Nanobody mutations against an archaeal DUF424 protein

The nanobody covers a surface where strands and a helix of its target lie side by side, forming a hydrophobic patch with charged residues around the rim. The target is a DUF424 domain-containing protein from a Thermoprotei archaeon, and the sequence shown may be one domain of it. All structures and binding outcomes described here come from computation, not from measurement.

Target sequence: MKNMCYVKVHEVRGEVVVSICDADLLGKKFKQGNIVIDFSSSFFGGKLMEIDQALALLEAATIASLFGENVINRAIEKGLLSKDAPIKVAGIPHVQLIR

Starting nanobody: QVQLVETGGGLVQAGGSLRLSCAASGNIFGILIMGWFRQAPGKQRELVAAISRGGKTGYADSVKGRFTISRDNTKGSVYLQMNSLKPEDTAVYYCAAYSVDEYGNPYEYWGRGTQVTVSS

The two are predicted to dock like this:
Amino acid sequence: MKNMCYVKVHEVRGEVVVSICDADLLGKKFKQGNIVIDFSSSFFGGKLMEIDQALALLEAATIASLFGENVINRAIEKGLLSKDAPIKVAGIPHVQLIR
Amino acid sequence: QVQLVETGGGLVQAGGSLRLSCAASGNIFGILIMGWFRQAPGKQRELVAAISRGGKTGYADSVKGRFTISRDNTKGSVYLQMNSLKPEDTAVYYCAAYSVDEYGNPYEYWGRGTQVTVSS
Repeated sequence: MKNMCYVKVHEVRGEVVVSICDADLLGKKFKQGNIVIDFSSSFFGGKLMEIDQALALLEAATIASLFGENVINRAIEKGLLSKDAPIKVAGIPHVQLIR
Repeated sequence: QVQLVETGGGLVQAGGSLRLSCAASGNIFGILIMGWFRQAPGKQRELVAAISRGGKTGYADSVKGRFTISRDNTKGSVYLQMNSLKPEDTAVYYCAAYSVDEYGNPYEYWGRGTQVTVSS
């Protein structure tokens, strides 16, 4: 499901906070050295959406957190992220946006 | 459930203007994001513009400077002012709304669409 992601959305004072995670990460745990990331359904589970539709929500968002190469590469392709923005967390690409 | 009804589409000459309106009905209290998408023949549906309840806007690059999105939170309405229209803007325009439940799950609602045709 390389074109799918899980999305959670929250509102803070009328502003949109969105979390987007590649669908194939959910339920998995990753380690690299002392760094561990757990893509638990309680924190990262949400609505399954096509990545292109989730990126539309990103355009209305004040704060966004993205995990995974599929969502991040698509966002770069669409001009929504700089190529330089991603970091890696236990080998998983990650971006936090504030706009 | 939320229902969305678009109005304002039609035929216009290049360089002209149109204003699209979308009215939401039903449980509109939870609508956080509203927006406009469009789909031209043979193309994928694309985002045109989106607006949050707090007024944060985003636009596709192809429409920046020409299109303006706005919303009236008390009416549950969203609008798209389209100026300097080009034949390339010809498409069916869809209103979209996103609500969020208490767990942060978004729910999408879509209108049936309104045709915009821009003649040379």

Residues are numbered sequentially along each chain, not by an antibody scheme. In the starting model, all three of the binder's CDR loops touch the target, and its framework residues F37 and L47 rest against the helix at target A56. Each trial mutates the binder and is compared with the baseline, the best design so far, which at first is the starting nanobody.

1. What does L32→W in CDR1 do to binding? Result: Predicted affinity decreases sharply. In the baseline, the leucine lies against target E11 and V16 on the strands. The tryptophan variant cannot be placed reliably, so its contacts are unknown, but a rigid double ring may be too large for this spot.

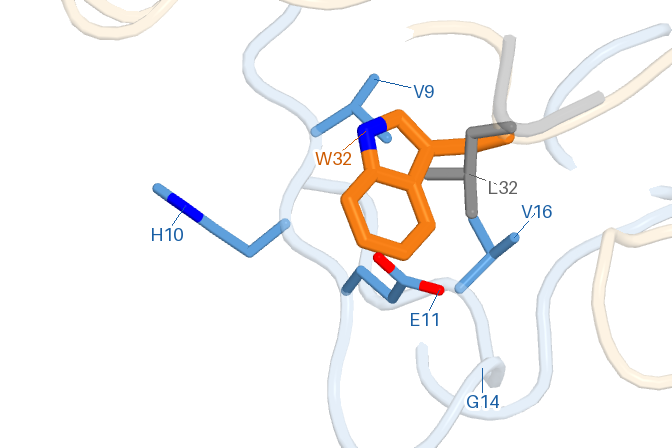
L32→W laid onto the earlier pose near target V9, H10, E11 and V16, with the old side chain gray, the new one orange and target residues blue. Throughout, dashed lines are the polar contacts of just the one model drawn; the text counts only contacts that most of the models share.

2. How does S52→M in CDR2 fare? Result: It is predicted to impair binding. The serine only grazes target V16 and A60, and with methionine the binding mode becomes uncertain. Light contact need not mean spare room, and a longer side chain may crowd the loop against the target.

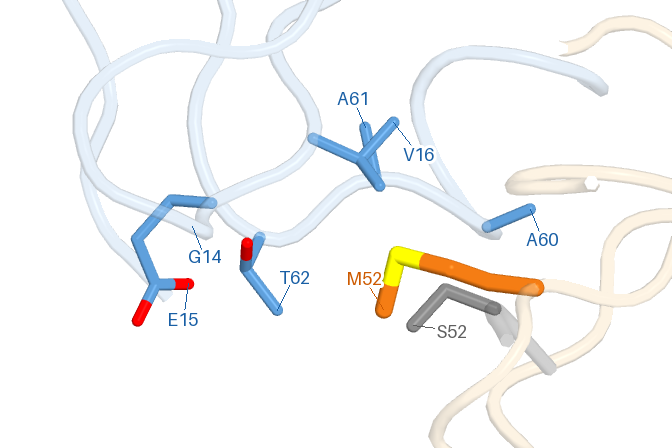
S52→M with target V16, A60, A61 and T62.

3. What follows from Y98→L in CDR3? Result: The mutation is predicted to impair binding severely. The tyrosine rests on target M49 and L57, whereas the leucine variant yields no dependable complex. Leucine is hydrophobic too, which suggests that this position needs the reach or flat face of an aromatic ring.

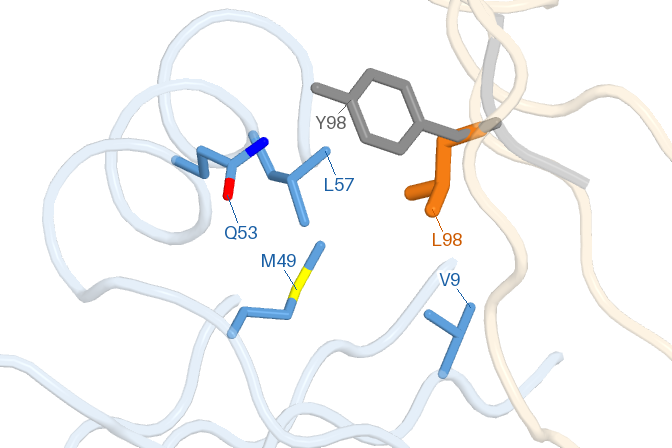
Y98→L beside target V9, M49, Q53 and L57.

4. Does R53→Q in CDR2 change binding? Result: There is a large decrease in predicted affinity. The arginine forms a salt bridge with target E11. Glutamine can make hydrogen bonds but is shorter and uncharged, so loss of the charge pair is a likely cause, although the variant's structure is too uncertain to confirm it.

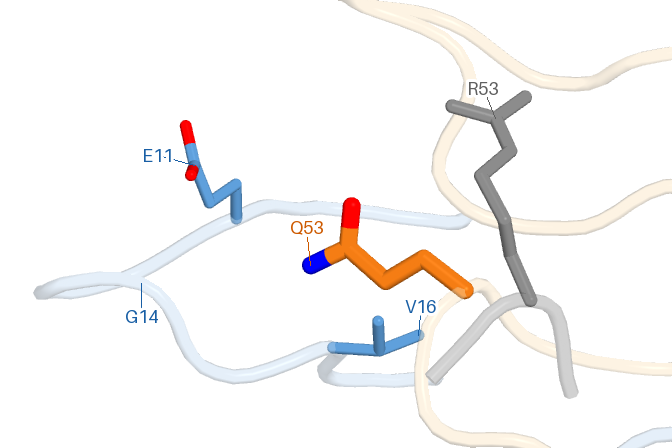
R53→Q with target E11, G14 and V16.

5. What is the effect of I33→R in CDR1? Result: Predicted affinity decreases greatly. The isoleucine sits against L57 and A60 on the target helix, and no clear pose emerges with arginine. A charged group on this nonpolar patch would probably give up water without finding a partner in return.

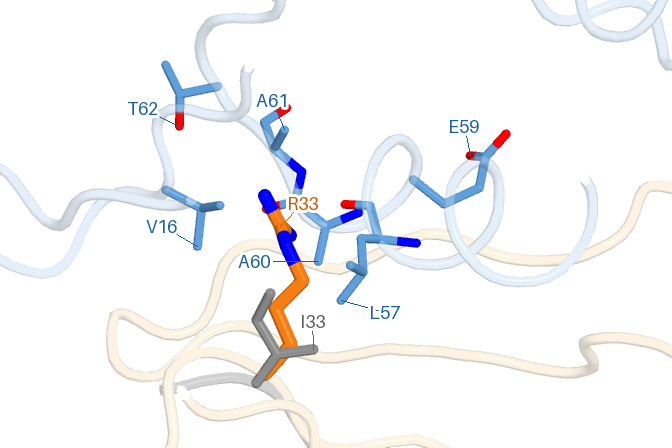
I33→R laid onto the earlier pose, near target V16, L57, E59 and A60.

6. How does L32→H compare with the baseline? Result: This mutation is predicted to impair binding. The model does not settle what replaces the leucine's contacts with target E11 and V16. Histidine is flat and more polar, and together with the tryptophan trial it suggests that a branched aliphatic side chain fits here better than a ring.

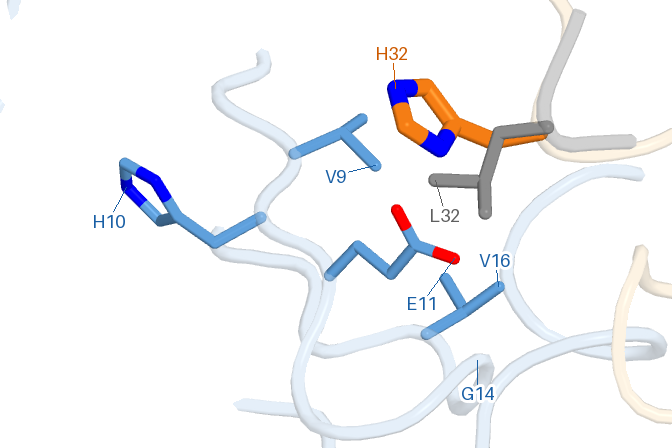
L32→H overlaid on the earlier pose, with target V9, H10, E11 and V16.

7. What happens with E108→W in CDR3? Result: Predicted affinity decreases. The glutamate lies against target M49, while the tryptophan leans on target K47 and the binder shifts. Binder L32 gains target V9 and H10 but loses V16, binder I33 trades target A60 for V9, and binder F37 leaves target A56. With gains and losses mixed, the contacts alone do not explain the decrease.

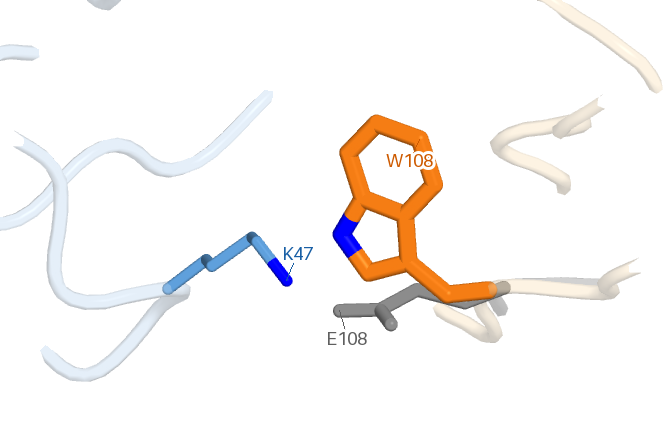
E108→W beside target K47, with the old binder laid onto the new pose.

8. How does binding respond to G104→Y in CDR3? Result: The change is predicted to impair binding heavily. The glycine's backbone forms a hydrogen bond with the backbone of target V9, on a strand. The variant has no trustworthy placement. Having no side chain, glycine may allow a close approach or a loop shape that tyrosine cannot.

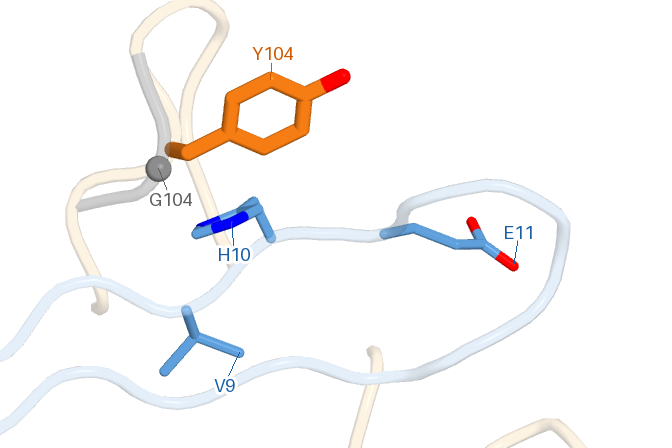
G104→Y next to target V9, H10 and E11.

9. What does K56→S in CDR2 bring? Result: It brings a decrease in predicted affinity. The lysine lies along target R99 and forms a hydrogen bond with its backbone. Serine is probably too short to do either, though the variant's position on the target is unresolved. The starting nanobody is still the baseline.

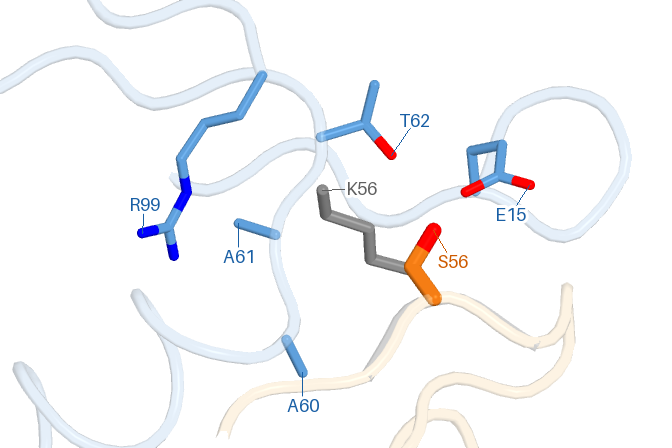
K56→S laid onto the earlier pose, with target A60, T62 and R99.

10. Where does N105→S in CDR3 leave binding? Result: Predicted affinity increases greatly, and this variant becomes the baseline. The asparagine touches target G46, whereas the serine has no lasting contact with the target. The binder shifts, so that its L32 gains target V9 and H10 and its I33 gains target V9. Along the helix, binder I33, F37 and L47 lose target A60, A56 and E59, respectively. The smaller side chain may let the nanobody settle better onto the strands. However, the same CDR1 contacts appear with E108→W, so they cannot be the whole explanation.

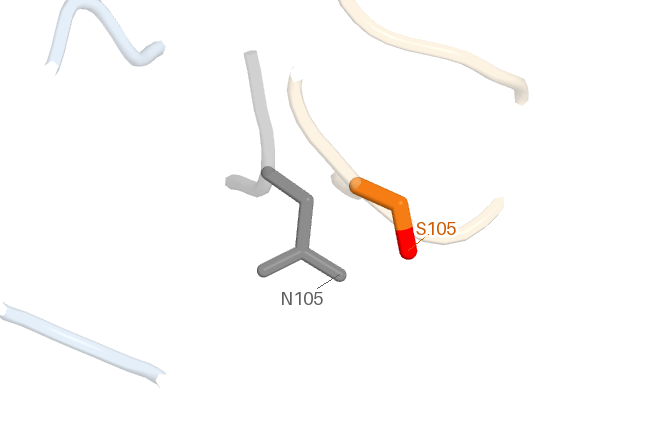
N105→S with the old binder laid onto the new pose and no target residue near enough to draw.

11. With S105 in place, what does Y98→W do? Result: It is predicted to improve binding and is carried forward with N105→S. In the shifted pose, the tyrosine contacts target V9. Tryptophan keeps that contact and also reaches target L57, while binder framework residue W110 gains a contact with target K47. The larger ring appears to span strand and helix, a reading that also fits the poor showing of the smaller leucine.

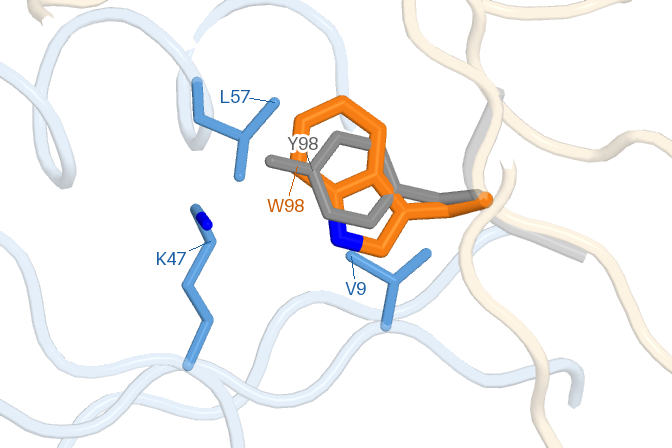
Y98→W among target V9, K47 and L57.

12. What is the outcome of S52→F in CDR2? Result: Predicted affinity decreases steeply. In the current baseline, the serine forms a hydrogen bond with the backbone of target A60. Phenylalanine has no hydroxyl and is much bulkier, and either difference could explain why the variant finds no convincing pose.

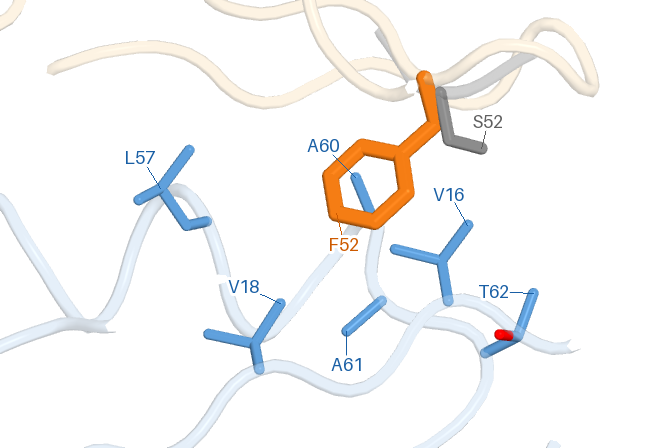
S52→F with target V16, V18, L57 and A60.

13. How does A50→F in CDR2 affect binding? Result: The mutation is predicted to impair it strongly. The alanine just brushes target L57 and A60, and phenylalanine makes no stable contact despite its size. The binder moves, its L32 losing target V9 and H10 and its I33 losing target V9. The ring seems to displace the nanobody at the expense of CDR1 packing.

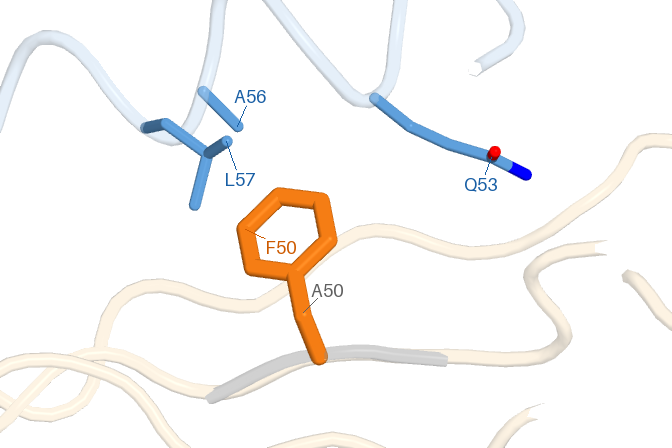
A50→F near target Q53, A56 and L57, with the old binder laid onto the new pose.

14. What comes of T57→S in CDR2? Result: Predicted affinity is about the same, and the baseline keeps its threonine. Both side chains make only glancing contact with target E59 and A60, so the methyl group that distinguishes them appears to contribute little.

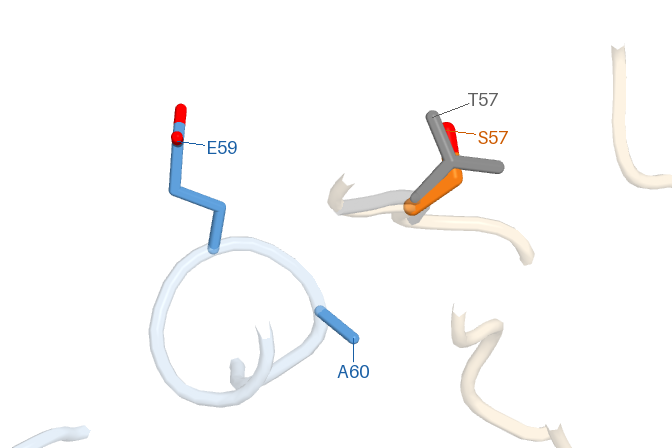
T57→S beside target E59 and A60.

15. Does L32→Y in CDR1 alter binding? Result: It is predicted to impair binding. The leucine now contacts target V9, H10, E11 and V16. Tyrosine keeps these contacts and adds a hydrogen bond to the backbone of target V9, and binder V100 gains target E11. However, binder I33 loses target V9 and L57, and binder F37 loses target K47. Fitting a ring here probably costs more in packing elsewhere than it gains locally.

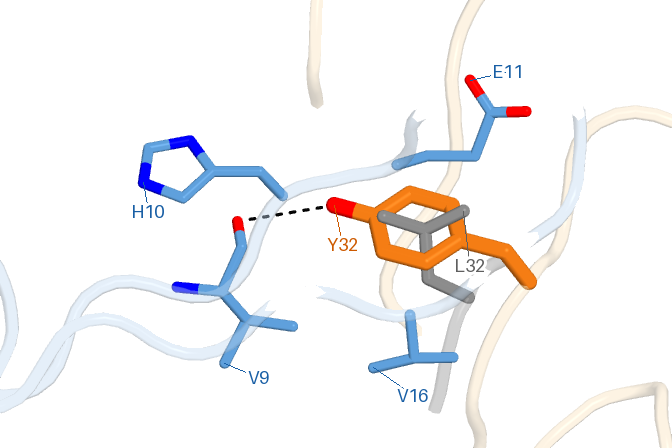
L32→Y against target V9, H10, E11 and V16.

16. How does R53→Y in CDR2 fare? Result: Predicted affinity decreases by a wide margin. The arginine now forms a hydrogen bond with the backbone of target G14 as well as its salt bridge to target E11. The tyrosine variant has no well-defined binding mode. As with glutamine, a neutral side chain seems unable to stand in for the long, positively charged one.

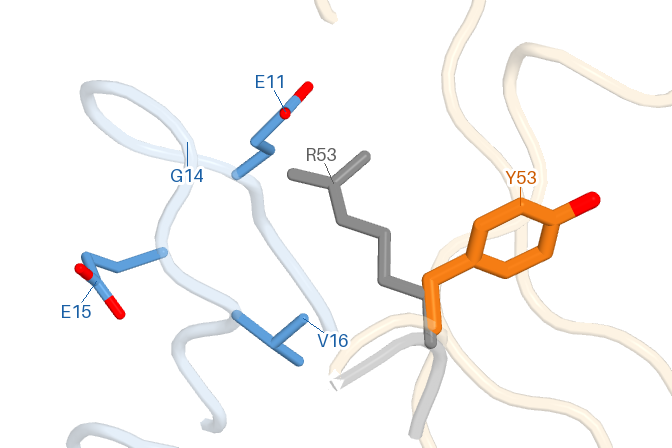
R53→Y with target E11, G14, E15 and V16.

17. What is the effect of T57→H in CDR2? Result: Predicted binding is essentially unchanged, and the mutation is not kept. Like threonine, histidine only skims target E59 and A60. Binder S52 gains some packing against target A60 without evident benefit. Binder position 57 probably lies at the edge of the interface, where different shapes can be accommodated.

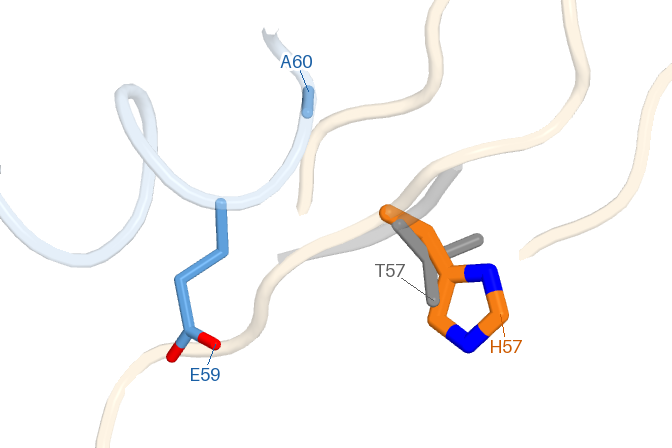
T57→H next to target E59 and A60.

18. What happens with S52→I in CDR2? Result: It is predicted to impair binding severely. An isoleucine side chain cannot supply the serine's hydrogen bond to the backbone of target A60, and the variant's contacts cannot be read with confidence. Methionine, phenylalanine and isoleucine are all larger and less polar than serine, so these trials do not separate crowding from loss of the hydroxyl.

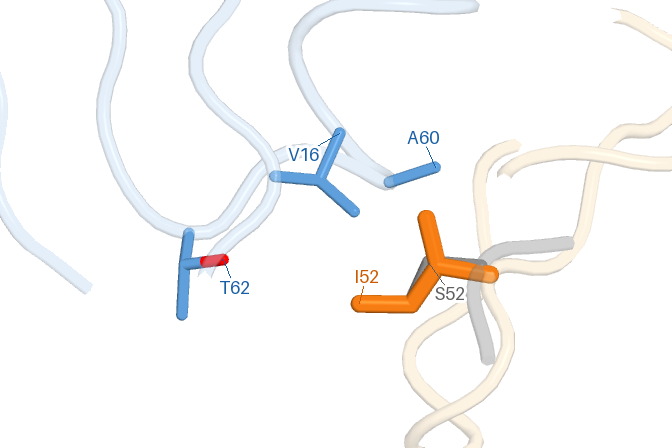
S52→I with target V16, A60 and T62.

The best design overall carries N105→S and Y98→W. Its predicted affinity is much higher than that of the starting nanobody, and its interface is modelled with confidence.

Final nanobody: QVQLVETGGGLVQAGGSLRLSCAASGNIFGILIMGWFRQAPGKQRELVAAISRGGKTGYADSVKGRFTISRDNTKGSVYLQMNSLKPEDTAVYYCAAWSVDEYGSPYEYWGRGTQVTVSS

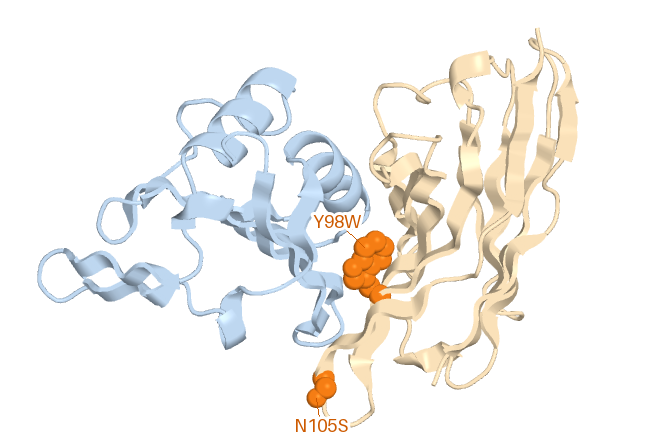
The whole final complex, with the target pale blue, the binder pale orange and the side chains from N105→S and Y98→W as orange spheres.

Against this target, the predictions favor close hydrophobic packing over target V9, V16 and L57. Binder L32 and I33 supply branched aliphatic side chains, and binder position 98 does best with a large aromatic one, tryptophan among those tried. At binder position 105, serine is favored over asparagine, apparently through its effect on the pose. The framework extends the contact surface in the final model, with binder F37 on target K47 and M49, binder L47 on target Q53, A56 and L57, and binder W110 on target K47.

Around the rim, the predictions favor arginine at binder position 53 to pair with target E11, a small serine at 52 to meet the backbone of target A60, and a long lysine at 56 to reach target R99. Binder E108, preferred to tryptophan in the starting design, ends up in a salt bridge with target K47. Binder D61 and K64 pair with target K78 and E59, respectively, although D61 also lies near the like charge of target D52, and neither position is tested. Binder position 57 tolerates both serine and histidine.

The predictions disfavor rings at binder positions 32 and 50, arginine at 33, larger hydrophobic residues at 52, neutral replacements at 53, shorter side chains at 56 and 98, and, at least in the starting pose, tyrosine in place of G104. Added bulk or an extra hydrogen bond appears worthwhile only when the packing across the rest of the interface is preserved.